# Side-chain substitutions at a nanobody interface with a TusA family sulfurtransferase

The surface covered by the binder comprised a helix, a neighboring strand and nearby loops of a bacterial TusA family sulfurtransferase. The binder was a 120-residue nanobody (VHH), numbered sequentially rather than by an antibody scheme. All structures were modeled, so every effect on binding is a prediction, not a measurement.

Target sequence: MRKTLDCTGLQCPLPVAKTSMALRRLEPGDELEVVCTDPGSLSDIPTLAEDLGHTVVSATDEGDRQVFVIRVAG

Starting nanobody: QVQLQESGGGLVQPGGSLRLSCAASGSIFSDSTLGWYRQDPGKGRELVALIKPGGKTTYAGSVKGRFTISRDNAKNTVYLEMSSLKPEDTAVYYCNANYRLSFFRSEGFWGQGTQVTVSS

Co-folded model of the target and the binder:
């Protein structure tokens, strides 16, 4: 199952905090899609996922926004 | 002002190995988070690997265990060692440096890209 978290318009540390909270509510094998507009998120979100032991399925810079897909570890 | 120049791309067979280098100019290299991204035509730049100033690394799941990012601050250079290459690794690879200006602000710099093609 994949859920989407909208972090557009949010600045550090809010995207990291919201992503961390959302990941805690998911089950192993679930995916979280996170959408951000703060350029710092390109580093911060993948780092958070790795720190929590999850998989960064993708992290994409689209110019005006960033889209991350994180798979929850089992 | 930071300028980044990638090198080391080329044509390689599946299962092969390749080492990418990215030389940086400017004084902020050692304090930057460095990364490699890759891009197919018409798509955004997809993360491959990151390395923080302190040396902590993060990898996209599709490359973990096959690719290794490293940095040499004395040479202002970041590397990507790629092994067990697959056709889906074919892309233009970009180097990125992201420098934290303040708690709320960062600034990113991109290279011009180097082509990696994995084909028999």
């Amino acid at each position: 199952m994949r859920k989407t978290l909208d972090c557009t318009g949010l600045q550090c540390p809010l995207p990291v905090a919201k992503t961390s909270m959302a990941l805690r509510r998911l089950e192993p094998g679930d995916e979280l899609e996170v959408v951000c507009t703060d350029p710092g998120s390109l580093s911060d979100i993948p780092t958070l996922a790795e720190d929590l032991g999850h998989t960064v399925v993708s992290a994409t810079d689209e110019g005006d926004r960033q889209v991350f897909v994180i798979r929850v570890a089992g | 002002q930071v300028q980044l120049q990638e090198s080391g791309g080329g044509l390689v067979q599946p299962g092969g190995s390749l080492r990418l280098s990215c030389a940086a100019s400017g004084s902020i290299f050692s304090d930057s988070t460095l990364g490699w991204y890759r891009q197919d035509p018409g798509k955004g730049r997809e993360l491959v690997a990151l390395i923080k100033p302190g040396g902590k690394t993060t990898y996209a799941g599709s490359v973990k265990g096959r690719f290794t990012i490293s940095r040499d601050n004395a040479k202002n250079t970041v590397y990507l060692e790629m092994s067990s290459l697959k056709p889906e690794d074919t892309a233009v690879y970009y180097c990125n440096a992201n420098y934290r200006l303040s708690f709320f602000r960062s600034e990113g710099f991109w290279g011009q890209g180097t082509q990696v093609t994995v084909s028999s």

In the starting model, the nanobody's CDR2 lay against the target helix around P46, its framework formed backbone hydrogen bonds with the target strand, and CDR3 reached the target loop bearing C12 and P13. Each round made a substitution in the parent, the best nanobody up to that point, and was judged against it.

## CDR3 and the CDR2 face

The first round introduced S102T in CDR3, where the serine had no stable contact with the target. Upon substitution, the complex was predicted to form about as readily as before. Threonine also made no stable contact, and binder F103 lost its packing on target P13. The added methyl group apparently had nothing to engage.

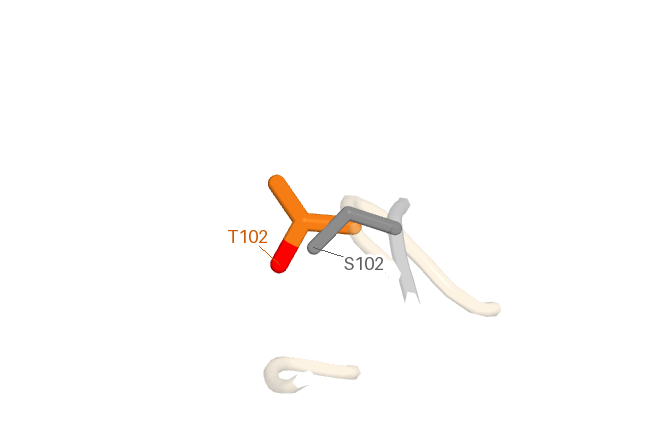
Close-up of S102T, with the old side chain gray and the new one orange; target residues, blue in these views, are too distant to be drawn here. The close-ups each come from a single predicted structure, whose polar contacts are dashed; the description keeps to bonds found in a majority of the models.

K56R replaced a CDR2 lysine that formed a salt bridge with target D51. It was expected to leave binding essentially as it was. Arginine kept the bridge, suggesting that either positive side chain could serve. Contacts gained elsewhere, from binder T33, S106 and W110 to target S43, G40 and D61 respectively, brought no evident benefit.

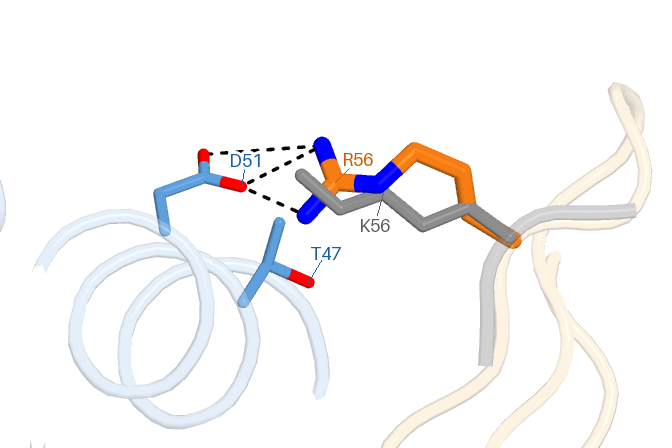
K56R with target residues T47 and D51.

T58V altered a CDR2 threonine that rested against P46 and E50 of the target helix. Judged against the parent, it conferred greatly improved predicted binding. Valine packed on the same residues, so new contacts did not explain the gain. It resembles threonine in shape but has a methyl in place of the hydroxyl, which probably suited the proline ring and the aliphatic part of the glutamate while avoiding the cost of burying a polar group. This variant became the parent.

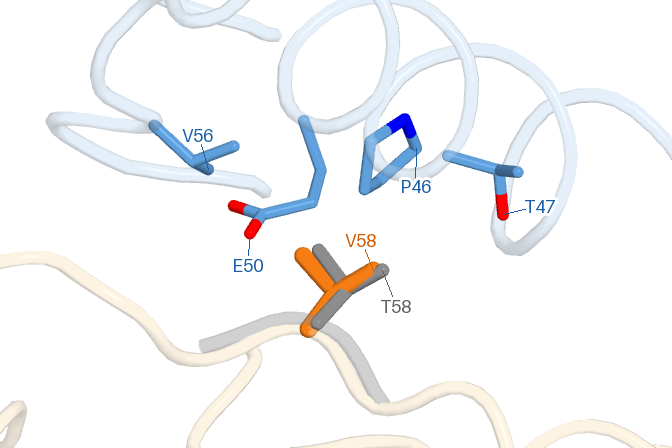
T58V with target residues P46, T47, E50 and V56.

## The target helix and the C12 loop

T33Y enlarged a CDR1 residue that only grazed target S43. In the computational screen, it was predicted to weaken binding. Tyrosine packed on S43, as did binder L50, and binder W110 met target D61. However, binder K52 lost its hydrogen bond to target S43, and binder K64 lost its salt bridge with target E50. The bulky ring may have disturbed polar interactions worth more than the added packing.

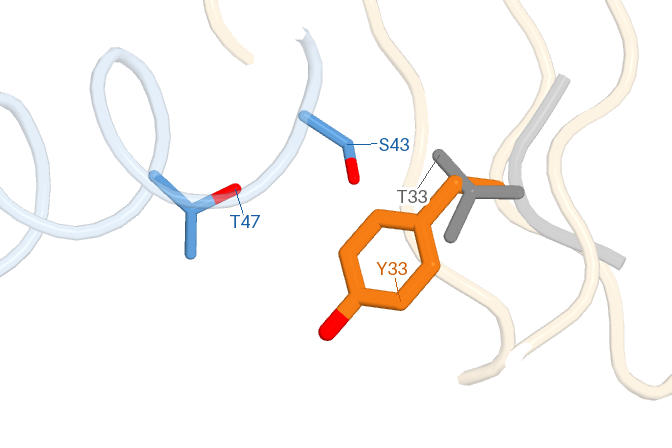
T33Y with target residues S43 and T47.

F104Y added a hydroxyl to a CDR3 phenylalanine that lay against target C12 and P13. In the model, it seemed to leave affinity intact. Tyrosine retained the contact with C12 but not with P13, suggesting that the latter contributed little.

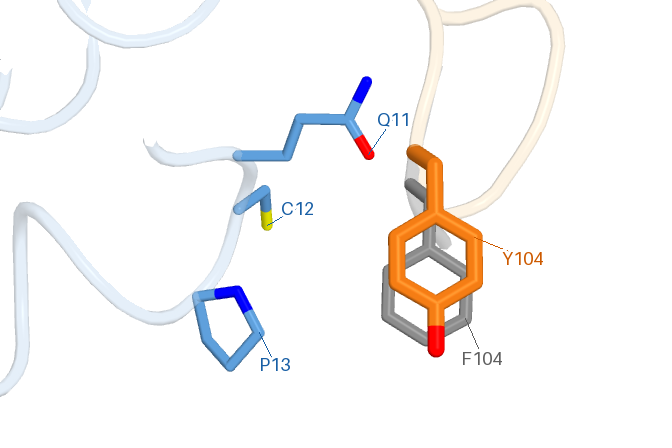
F104Y with target residues Q11, C12 and P13.

K56G removed the CDR2 side chain that, in this parent, packed on target E50 and paired with target D51. The binder bearing it was predicted to stick to the target less well than the parent. Glycine made no lasting contact, and the hydrogen bond from binder K52 to target S43 also disappeared. Given the earlier tolerance of arginine, this suggested that a long, positive side chain suited the acidic end of the helix, although added backbone flexibility may also have contributed.

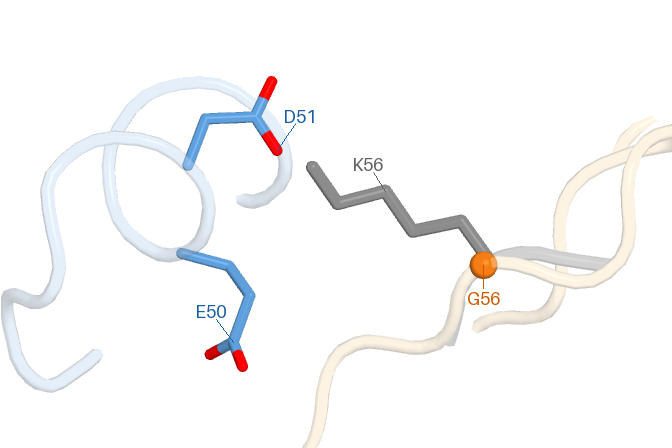
K56G with target residues E50 and D51.

F104V exchanged the ring that contacted target C12 and P13 for a small, branched side chain. The modeled complex formed about as readily as the parent's. Valine only brushed target Q11, C12 and D38, implying that close aromatic packing was dispensable here.

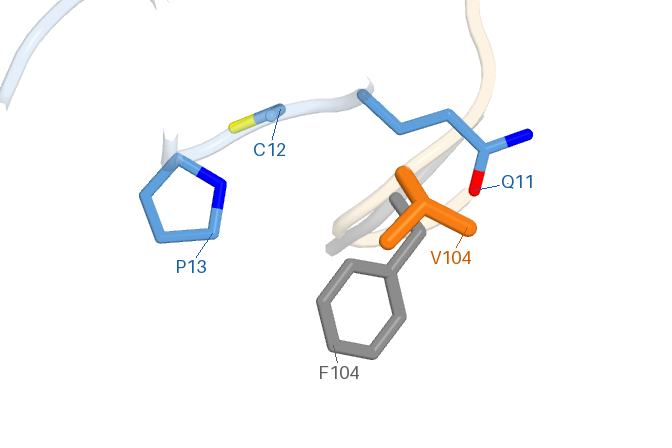
F104V with target residues Q11, C12 and P13.

F104N placed a polar amide at the same position, again replacing the ring against target C12 and P13. Binding was expected to stay much the same. Asparagine packed on C12 alone, and its acceptance suggested that the site did not require a hydrophobic residue.

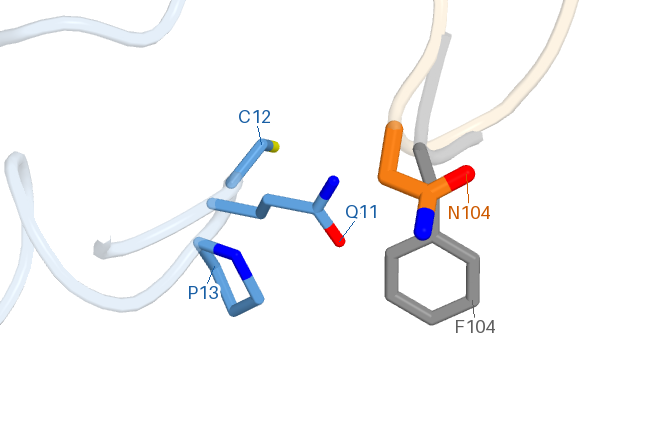
F104N with target residues Q11, C12 and P13.

## CDR2 and its surroundings

Y59S shortened a CDR2 tyrosine that had only marginal contact with V56 of the target strand. Relative to the parent, it conferred no appreciable change in predicted binding. Serine was similarly peripheral, while binder W110 gained packing on target D61. The tyrosine ring had probably supplied little to the interface.

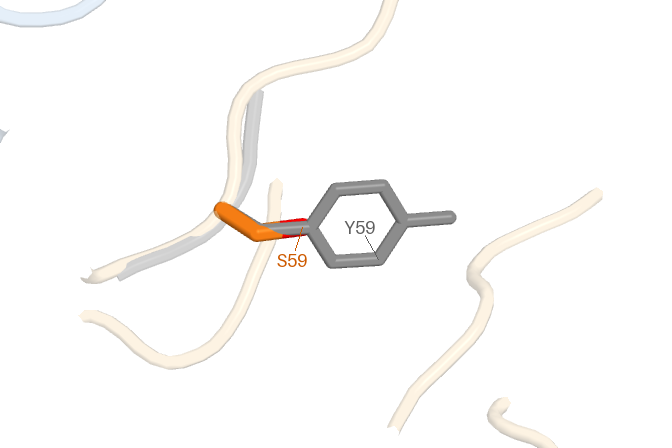
Close-up of Y59S, with no target residue near enough to be drawn.

T57K introduced a positive charge at a CDR2 position that scarcely touched target E50. The screen predicted essentially unchanged binding. Lysine likewise only grazed E50 and formed no salt bridge, so mere proximity to an acidic residue appeared insufficient.

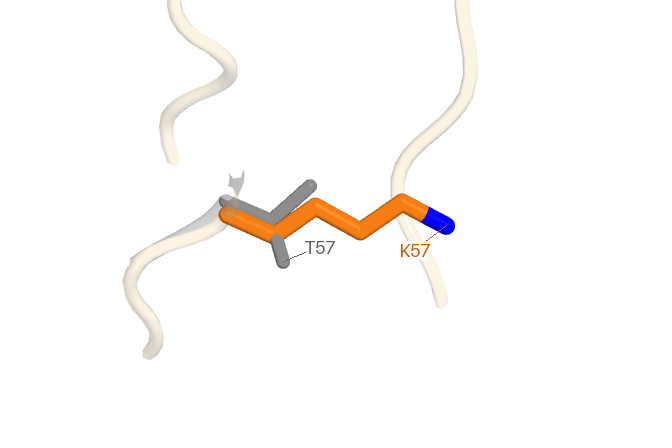
Close-up of T57K, with no target residue within drawing range.

L50R replaced a CDR2 leucine that, in this parent, lightly touched target L42, S43, P46 and T47. The substitution seemed to diminish predicted affinity sharply. Arginine packed on target P46 and E50, hydrogen-bonded to T47 and formed a salt bridge with E50, but the nanobody shifted on the target. Binder Y37 and R45 gained contacts with target L42, and binder K52 bonded to the backbone of target E50. Meanwhile, binder L47 lost its packing on target P46, binder K52 its hydrogen bond to target S43, and binder K56 its bridge with target D51. A long, charged side chain probably could not fit this central position without displacing the surrounding interactions.

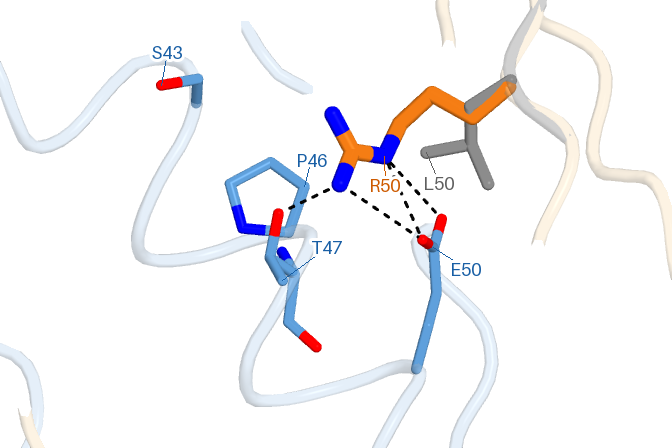
L50R with target residues S43, P46, T47 and E50, the old binder superimposed on the new pose.

F104M substituted a flexible, nonpolar chain for the CDR3 ring on target C12 and P13. This binder was predicted to hold the target about as well as the parent. Methionine made only glancing contact with target Q11 and C12, consistent with a position that contributed little whatever its chemistry.

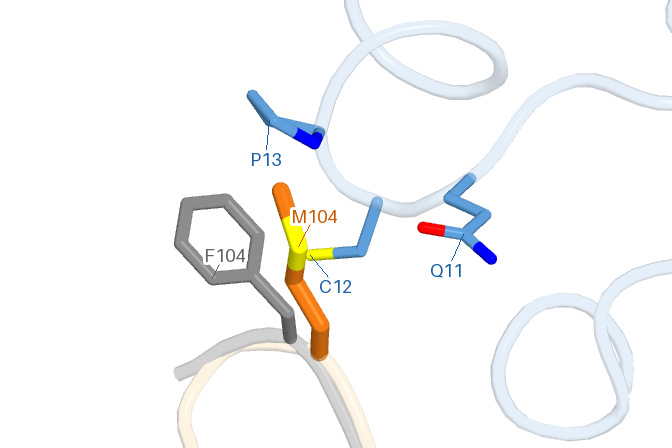
F104M with target residues Q11, C12 and P13.

T57H put an imidazole ring in place of the CDR2 threonine that skimmed target E50. Upon this change, the computed complex formed about as readily as before. Histidine came into no firmer contact with E50, suggesting that this side chain lay largely outside the interface.

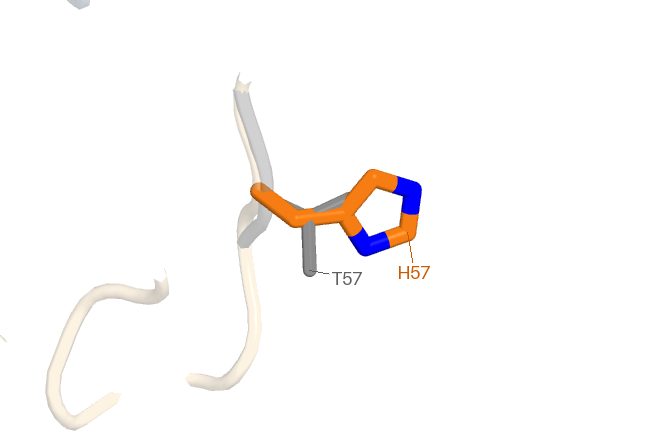
Close-up of T57H, with no target residue close enough to appear.

## Along CDR3

F103I replaced a CDR3 phenylalanine that rested on target P13. It was expected to leave binding about as it was. Isoleucine gave up that packing and only brushed target C12, so the contact between ring and proline appeared expendable.

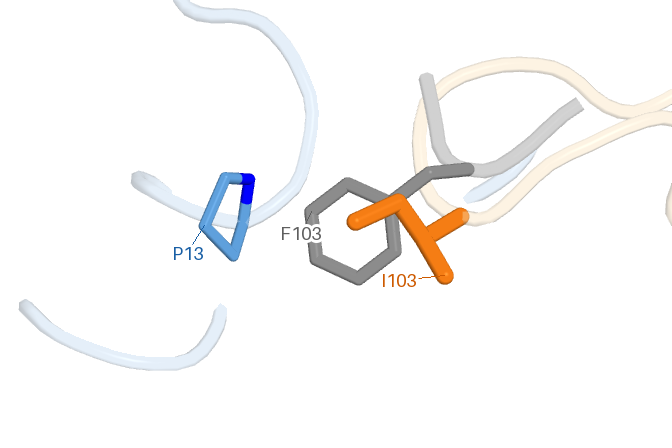
F103I with target residue P13.

G108L added a side chain at a CDR3 glycine that had no persistent target contact. Compared with the parent, it conferred improved predicted binding. Leucine packed on P39 and L42 at the start of the target helix, and probably helped by covering this nonpolar patch. Binder T33 and W110 also gained packing on target S43 and D61, respectively, but both contacts had appeared earlier without benefit. G108L was carried forward alongside T58V.

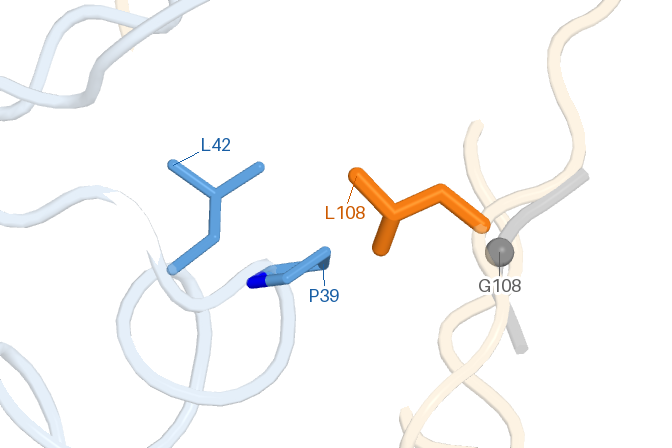
G108L with target residues P39 and L42.

F103Y added a hydroxyl to a ring that, in the new parent, only grazed target C12 and P13. The screen predicted no real change in binding. Tyrosine remained equally loose against both residues, again suggesting little reliance on this position.

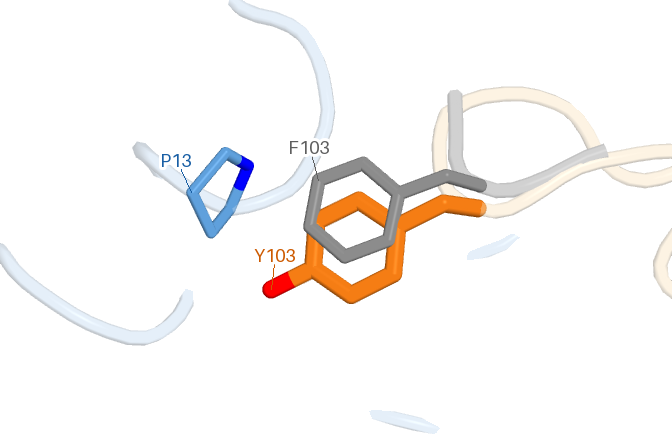
F103Y with target residue P13.

## What the predictions favored

The best design overall was T58V+G108L. Its predicted binding was far stronger than that of the starting nanobody, and its interface was modeled with confidence.

Final nanobody: QVQLQESGGGLVQPGGSLRLSCAASGSIFSDSTLGWYRQDPGKGRELVALIKPGGKTVYAGSVKGRFTISRDNAKNTVYLEMSSLKPEDTAVYYCNANYRLSFFRSELFWGQGTQVTVSS

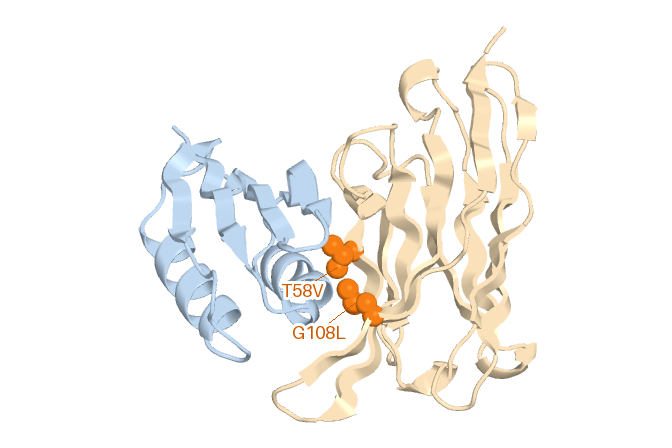
The final complex, with the target pale blue, the binder pale orange and the side chains that differ from the start as orange spheres.

The predictions favored nonpolar side chains against the exposed hydrophobic parts of the target helix: valine at binder position 58 against target P46 and E50, and leucine at 108 against target P39 and L42. Between them, they favored keeping binder L50 over target P46. At the acidic end of the helix, lysine or arginine at binder position 56 suited target D51.

Other contacts in the final model were never varied directly, so their individual importance remained untested. Binder K52 hydrogen-bonded to target S43, while binder K64 and R100 paired with target E50 and D44. Framework residues Y37, L47 and W110 added packing around target L42, P46 and the strand, and binder R45, L47 and G61 formed backbone hydrogen bonds with target D61, A59 and V56.

Binder positions 57, 59, 102, 103 and 104 tolerated the substitutions tried but offered no predicted gain. The models argued against a bulky ring at 33, arginine at 50 and removal of the side chain at 56. Overall, they favored close nonpolar packing on the helix that left the binding orientation and the surrounding polar interactions in place.